Target, a DUF1376 domain-containing protein: MLKIKNWEKFNLYSAKNPRYQKKMTWFKFYGTDYINNIEIHKLSFEQKAILVELWCLGSESDGVLPENFEIAFRLHYPIDFIEKIIGELFTRGWLEDYYQSASIEKIREEKRREDIVLDKFNEFWEVWPKGNRKVNRVGCLKLWQSQKLEEIGDKIINHVKIMSDTDWKKDNGQWIPMPATYLRQSRFDTDVAPKRKVWEGGV

Starting minibinder: GKYRYTVYAAVKSKNGYEKLNLRLETDKKISVEEVARKIIEQAYRAYKKYKDKEKLRFKFLFKANGVLYFFSLSAKELERYMRSR

In silico complex, binder last:
Amino acid sequence: MLKIKNWEKFNLYSAKNPRYQKKMTWFKFYGTDYINNIEIHKLSFEQKAILVELWCLGSESDGVLPENFEIAFRLHYPIDFIEKIIGELFTRGWLEDYYQSASIEKIREEKRREDIVLDKFNEFWEVWPKGNRKVNRVGCLKLWQSQKLEEIGDKIINHVKIMSDTDWKKDNGQWIPMPATYLRQSRFDTDVAPKRKVWEGGV
Amino acid sequence: GKYRYTVYAAVKSKNGYEKLNLRLETDKKISVEEVARKIIEQAYRAYKKYKDKEKLRFKFLFKANGVLYFFSLSAKELERYMRSR
């Protein structure tokens, strides 16, 4: 969401005063200050008209503006027009961020989450036995992401390690499946026998 | 197909606001984080051309996947982001 910059200049009462926490449905308009402000005269007719109407909407919520869809609906303009004018007013410093509409911390958290997913998949890929059937890394990553396999990634990686030391060592590794087949068929849900000490069979 | 991302960007200095002309089109749909990363990288190229860098603040408003995103970076935050990417 966006907020009108310096909204307190239009409010009769400070937002810091508990007595004046009420929503005001009107605001002071200092007409001489408006017409003498060079920054106002840099705006187009459309930008001036929308800016004043945004002040009217902002008066309903302490300078906080609703989402662009609601602005367009309330003001009777096409949404594309409202988005354009709001972007232009934003670049000229008339609007500012209110709340976490898209903080860098939120975007970095999404990046961290994506990196965690990729790191877990890379660990899976590295533990997969080498060979000419270790193919289709891109397809495997897509399967991993679509099934959210990072959530059970340690289980999968452990299963691959166990199988690599047991059943997949048999017959020169000819029974190692393709990684995509393994993931697609959820073979990591197959029970694995605990590694047992070799006794009479090992002689 | 082409994917166009609407981006509004500005740099605030002691002299006021200056619009940054950022343009982003991709051959495939990309994540919100990748959109933000690409627009920050473009802003960093503009940042490097400024002589008085210390009090700059970069402001971004962009639309991705139908959602409107806003964020800002000081010069220090921009440099930290670029070092950690």

All structures and outcomes here are computed predictions, and none has been confirmed by experiment.

## Variant 1

What happens when the starting binder takes the strand substitutions K19→T/K59→R/Y69→R?

Result: The variant scores below the starting design, which remains the baseline. Originally, binder K19 grazes target T91, Y69 rests on target A102, and K59 lies against target F90, near the like charge of target K5. The variant cannot be placed reliably on the target, so there are no new contacts to explain the decline.

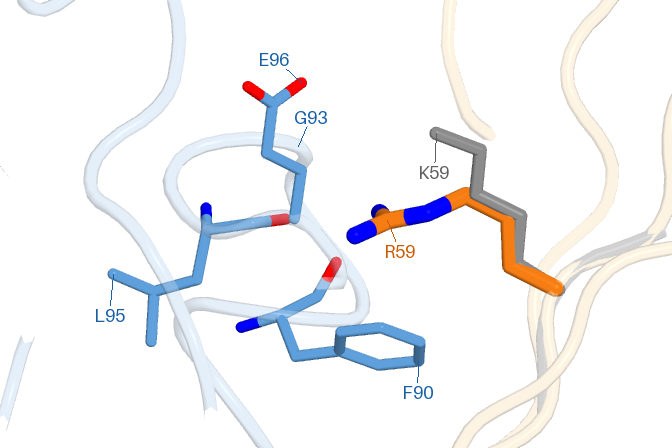
K59→R is overlaid on the earlier pose near target F90, G93, L95 and E96, with the old side chain gray, the new one orange and target residues blue. Here and below, any dashes link polar atoms that lie close in one sampled model; some don't hold up in repeat predictions, and the text doesn't count them.

## Variant 2

How does the binder fare with S31→D in a loop and K59→R/L61→A in strand 5?

Result: It is predicted to bind much more tightly and becomes the baseline. Binder S31 only brushed target E114, whereas D31 forms a salt bridge with target K111. Binder R59, though still near target K5, hydrogen-bonds to the backbone of target F90 and L95, a job suited to arginine's broad, donor-rich tip. Binder L61 touched target L2 and F90, while A61 sits against target G87.

The pose shifts too: binder Y8 moves from target T91 to K84 and E88, and binder Y17 trades its hydrogen bond to target K5 for a backbone bond to E39. Alanine facing glycine may allow a closer approach, but the substitutions share the credit.

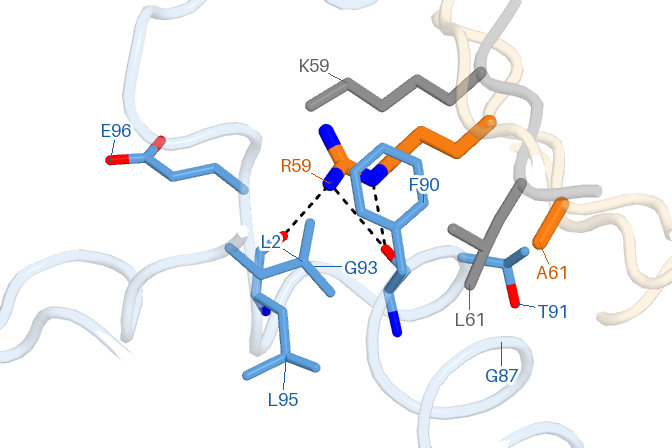
K59→R/L61→A is shown with target L2, G87, F90, T91 and L95.

## Variant 3

What follows from A61→V/F62→H/F70→A, in strands 5 and 6?

Result: The calculation strongly disfavors this set and finds no dependable pose. In the baseline, binder A61 meets target G87, F62 meets target I107, and F70 covers target L2, I86 and F90. Added bulk at 61, a polar ring at 62 and the missing ring at 70 could each disturb this largely nonpolar fit.

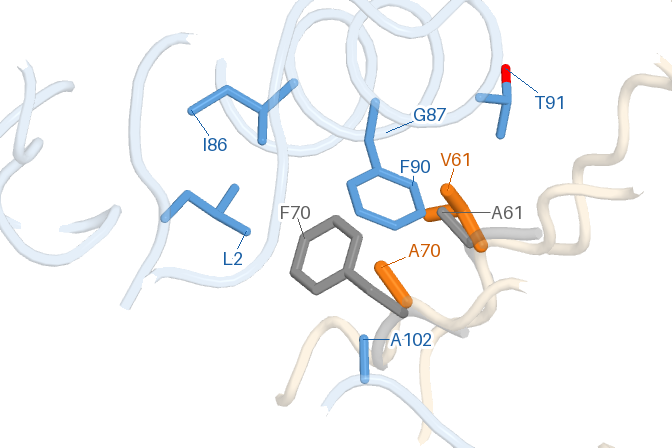
F70→A/A61→V is overlaid on the earlier pose near target L2, I86, G87 and F90.

## Variant 4

Three binder alanines, in strands 2 and 5, change in A9→L/A10→N/A61→Y. What is the effect?

Result: Binding is predicted to be far weaker, and the complex is too uncertain to read. In the baseline, binder A10 rests on target T91, A9 skims it, and A61 faces target G87. All the replacements are larger, so crowding against this target helix is a plausible cause.

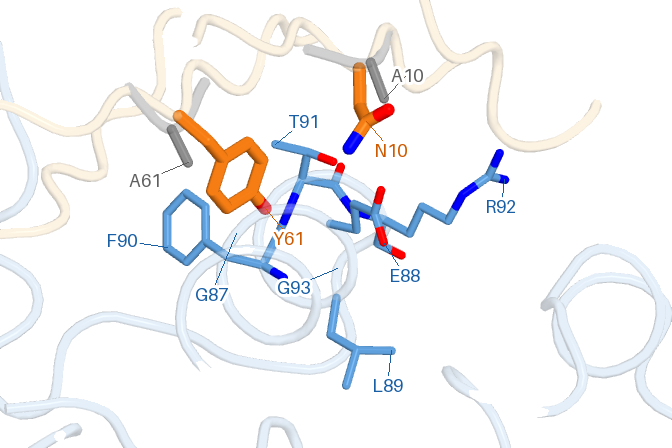
A61→Y/A10→N is overlaid on the earlier pose near target G87, F90 and T91.

## Variant 5

What comes of removing or adding ring hydroxyls on the binder's strands with Y17→F/F62→Y/F70→Y?

Result: The swaps are predicted to be harmless but bring no clear gain, so the baseline stays. Binder F17 keeps the backbone hydrogen bonds to target E39 and K42, which need no hydroxyl. Binder Y62 gives up target I107 for a hydrogen bond to S103, and Y70 keeps its nonpolar contacts while bonding to target N68. As the pose shifts, binder E33 switches its salt bridge from target R108 to K106. Gains and losses appear to cancel.

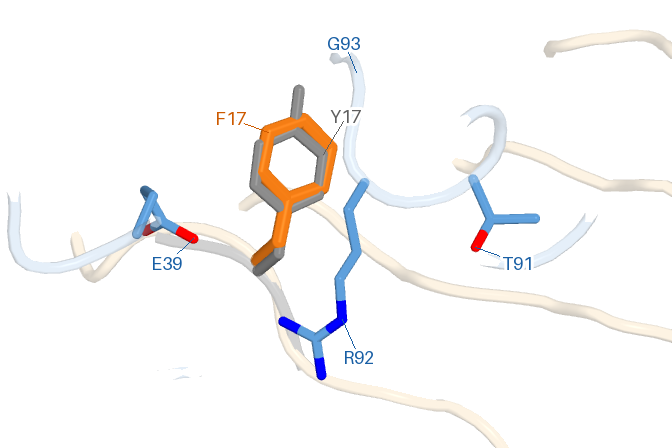
Y17→F is shown near target E39, T91, R92 and G93, with the old binder laid onto the new pose.

## Variant 6

How does rearranging the charges on binder helix 1 with E33→A/R37→D play out?

Result: The variant scores about level with the baseline and is not kept. Binder A33 loses glutamate's salt bridge to target R108. Meanwhile position 37, formerly a positive charge near that same arginine, now pairs with it as an aspartate. Apparently either position can supply the acid.

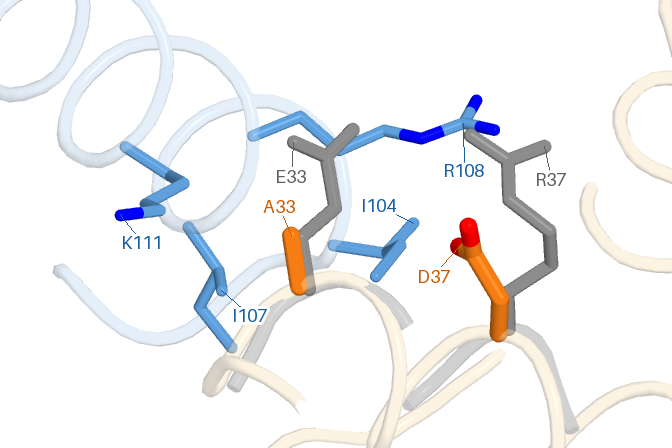
E33→A/R37→D is shown with target I104, I107, R108 and K111.

## Variant 7

What does the calculation make of E33→L in binder helix 1 together with F60→Y/L68→F in the strands?

Result: It strongly disfavors them. Binder L33 loses the salt bridge to target R108, this time with no replacement acid, and only grazes target I107. Positions 60 and 68 keep their partners, target F90 and T91 for the first and E83 for the second. Elsewhere, binder Y17 loses its backbone bonds to target E39 and K42, so the cost may be spread across the interface.

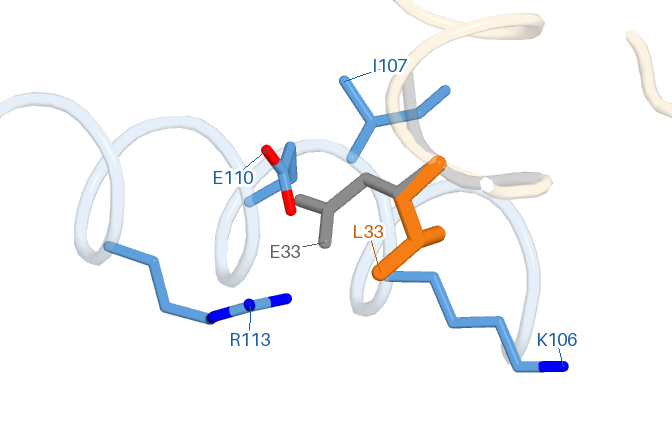
E33→L is shown near target K106, I107, E110 and R113, with the old binder laid onto the new pose.

## Variant 8

What is the outcome of A36→M/A61→L/F62→W, in binder helix 1 and strand 5?

Result: The set is predicted to be very harmful, and no trustworthy pose emerges. Binder A36 and F62 both touch target I107 in the baseline, so enlarging both may overfill that space. Leucine at 61 was accommodated in the starting design, but may not suit the shifted pose, where this position faces target G87.

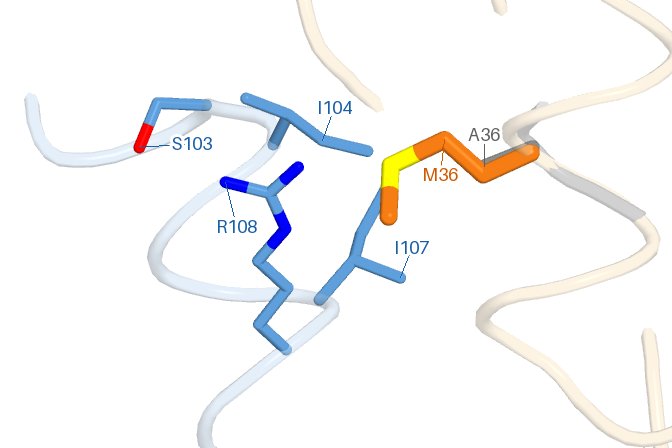
A36→M is overlaid on the earlier pose near target S103, I104, I107 and R108.

## Variant 9

How does the binder respond to R45→E in helix 1 and Y69→R in strand 6?

Result: It is predicted to bind more tightly, and this variant becomes the baseline. Binder Y69 merely lay against target E110, while R69 keeps that contact and adds a salt bridge. Position 45 has no lasting target contact before or after, making R69 the likelier contributor, though it is not tested alone. Y69→R also appeared in the lower-scoring variant 1, so its value may depend on the pose and accompanying substitutions.

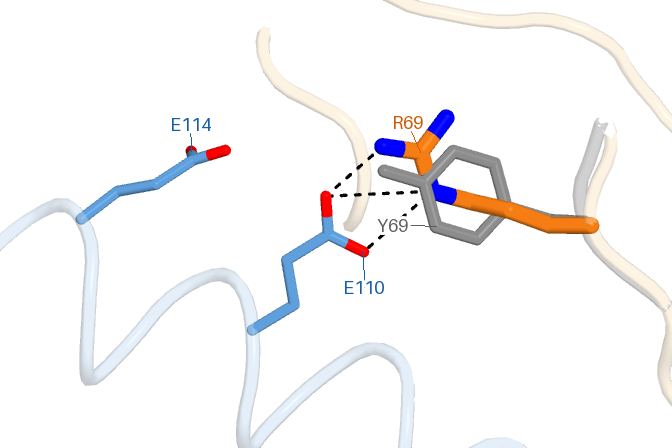
Y69→R is shown with target E110 and E114.

## Variant 10

What happens with A10→G/A36→G/L68→H, spread over binder strand 2, helix 1 and strand 6?

Result: The variant scores far below the baseline. Without their methyl groups, binder position 10 only skims target T91 and position 36 loses target I107. Glycine can also loosen strands and helices. Binder H68 adds a hydrogen bond to target E83, which leucine simply touched, but this evidently cannot offset the losses, among them binder Y17's backbone bonds to target E39 and K42.

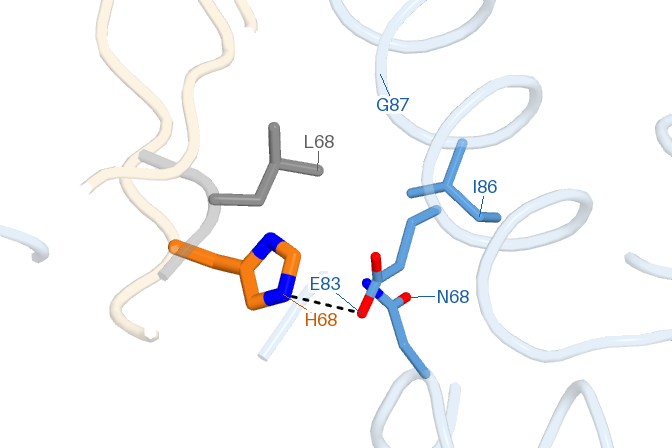
L68→H is shown with target N68, E83, I86 and G87.

## Variant 11

Where does the pair A36→G/F62→L, in binder helix 1 and strand 5, leave the design?

Result: It is predicted to bind far more weakly, with no reliable placement on the target. Both substitutions trim binder side chains that touch target I107 in the baseline. Read alongside variant 8, this suggests a fit that tolerates neither much more nor much less bulk, although the two positions are not separated.

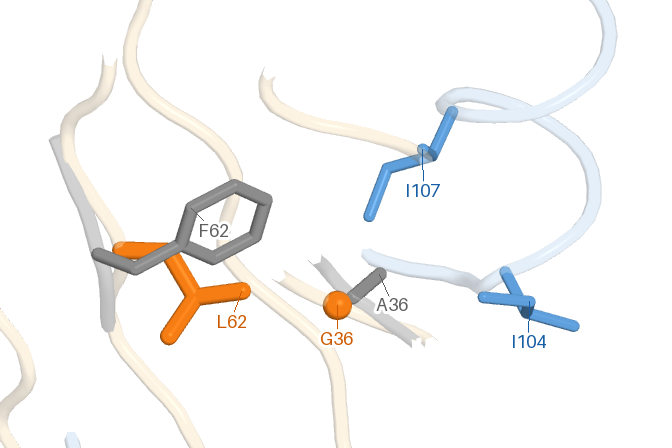
A36→G/F62→L is overlaid on the earlier pose near target I104 and I107.

## Variant 12

What results from D31→S in the binder's loop plus K63→Y/F71→Y in strands 5 and 6?

Result: The combination is predicted to be harmful. Binder S31 exchanges the salt bridge to target K111 for a hydrogen bond to E114. Binder Y63 replaces lysine's bridges to target D80 and E83 with a hydrogen bond to E83, and the bridge from binder E33 to target R108 also disappears. Binder Y71 keeps target S103 and I107 and adds K106, with new backbone bonds forming nearby. These neutral contacts seem a poor trade for the charge pairs.

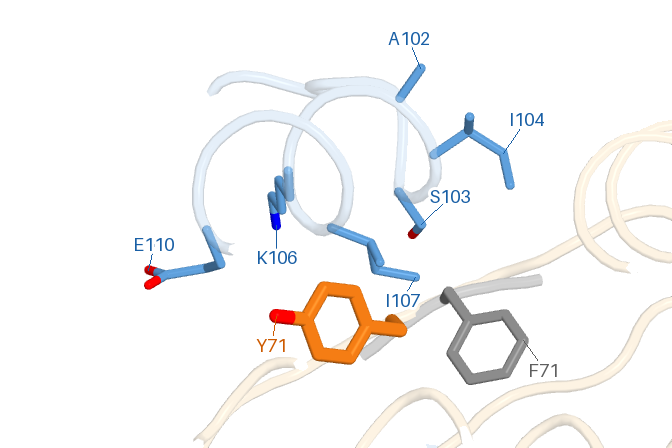
F71→Y is shown with target S103, K106 and I107.

## Variant 13

How do Y8→A/D31→P/F70→L, in binder strand 2, a loop and strand 6, compare with the baseline?

Result: The calculation has no clear preference, and the baseline stays. Binder A8 keeps target E88 but loses K84 and G87, P31 gives up the bridge to target K111, and L70 keeps target L2 and F90 but not I86. New contacts may compensate: binder T6 reaches target K84, E33 reaches target I107, and F71 reaches target I104. Neither the ring at 70 nor the acid at 31 looks indispensable.

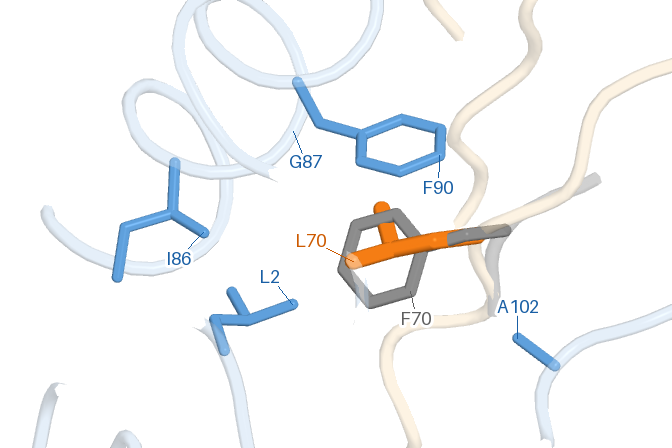
F70→L is shown with target L2, I86 and F90.

## Variant 14

What is the effect of D52→G in a binder loop and Y81→F in helix 2?

Result: The pair is predicted to be harmless, without an advantage, and is not adopted. Binder position 52 has no steady target contact either way, and F81 loses only tyrosine's faint touch on target I104 and R108. A new backbone bond between binder S72 and target A102 makes no evident difference.

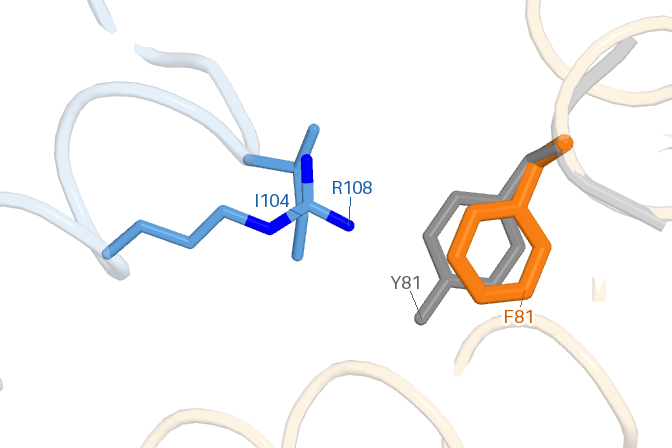
Y81→F is shown with target I104 and R108.

## Variant 15

What follows when neighbors in binder strand 6 both become tyrosine, in R69→Y/F70→Y?

Result: This variant scores far below the baseline. Binder Y69 loses the salt bridge to target E110 and only brushes I107. Binder Y70 retains target L2, I86 and F90 and bonds to N68, as it did in the neutral variant 5. That points toward the lost arginine, although the contacts do not fully explain so large a drop.

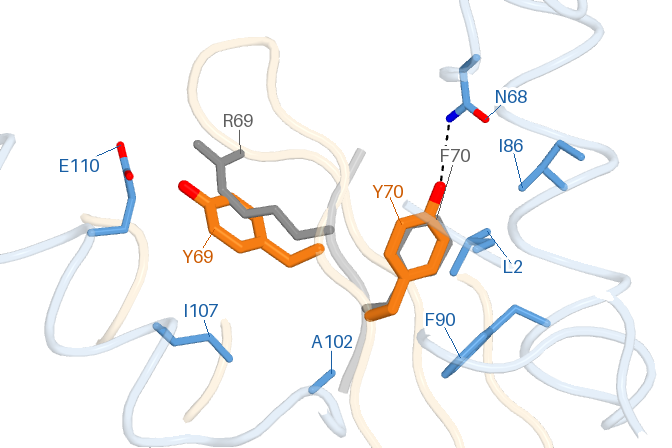
F70→Y/R69→Y is shown with target L2, N68, I86, F90 and E110.

## Variant 16

How does the binder fare with Y17→P/L68→S, in strands 3 and 6?

Result: It is predicted to bind much more weakly. Binder P17 keeps only target R92, losing the backbone bonds to E39 and K42 and the contacts with T91 and G93. Proline lacks both an aromatic ring and a backbone NH, which may explain the contrast with phenylalanine in variant 5. Binder S68 also retains little contact with target E83, and binder K63 loses its bridge to target D80.

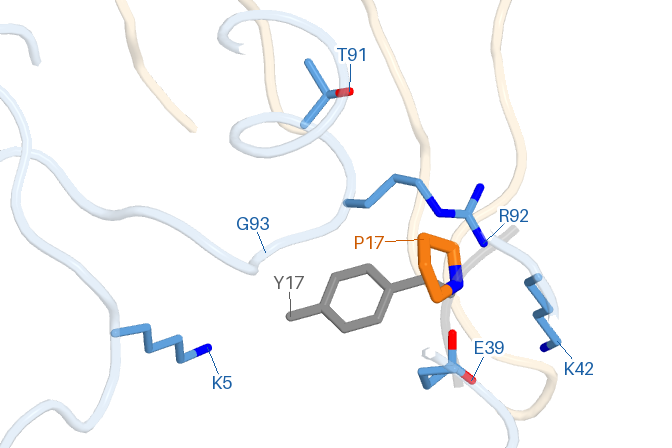
Y17→P is shown with target E39, K42, T91, R92 and G93.

## Variant 17

What comes of Y8→F/A36→P/F60→I, in binder strand 2, helix 1 and strand 5?

Result: The calculation strongly disfavors the set. The substituted positions keep their target partners: K84, G87 and E88 for F8, I107 for P36, and faintly F90 and T91 for I60. However, binder D31 and E33 lose their bridges to target K111 and R108, and binder F62 leaves target I107. Proline may distort helix 1, displacing the residues around it.

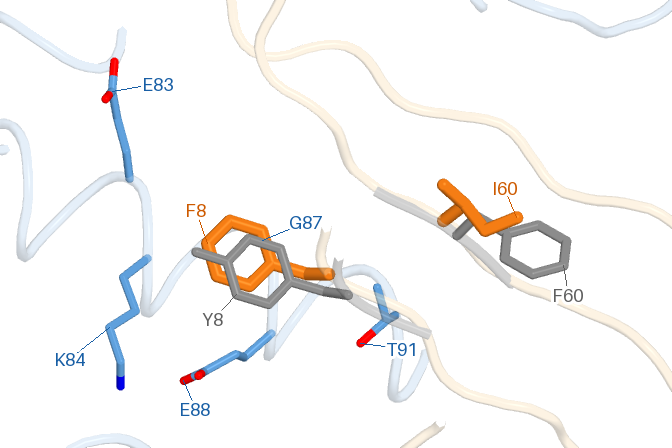
Y8→F/F60→I is shown with target K84, G87, E88 and T91.

## What the predictions favor

The best design is variant 9, which carries S31→D/R45→E/K59→R/L61→A/Y69→R and is predicted to bind far more tightly than the start.

Final minibinder: GKYRYTVYAAVKSKNGYEKLNLRLETDKKIDVEEVARKIIEQAYEAYKKYKDKEKLRFRFAFKANGVLRFFSLSAKELERYMRSR

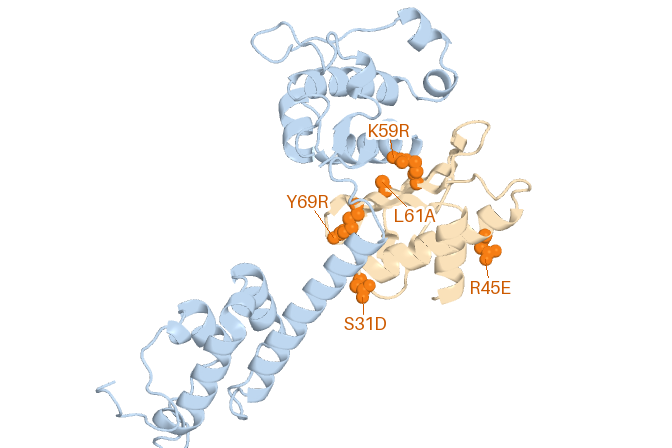
The final complex shows the target in pale blue and the binder in pale orange, with side chains that differ from the start as orange spheres.

Two helical stretches of the target carry most of the modelled interface. Against the one containing G87, F90 and T91, the predictions favor alanine at binder 10 and 61, arginine at 59 to reach the target backbone, and a sizable, largely nonpolar side chain at 70. Nearby, binder 17 suits an aromatic residue with its backbone free to bond to target E39 and K42. On the other stretch, target I107 is well served by alanine at binder 36 and aromatic rings at 62 and 71.

Around these contacts, the calculation favors complementary charges: arginine at binder 69 for target E110, lysine at 63 for target D80 and E83, and an acid at 33 or 37 for target R108. Aspartate at binder 31 pairs with target K111 but appears replaceable.

The predictions argue against extra bulk at binder 10, 36 and 61, glycine at 10 or 36, proline at 17 or 36, replacing L68, and trading several salt bridges for neutral contacts. Because every variant combines substitutions, each of these preferences is an inference.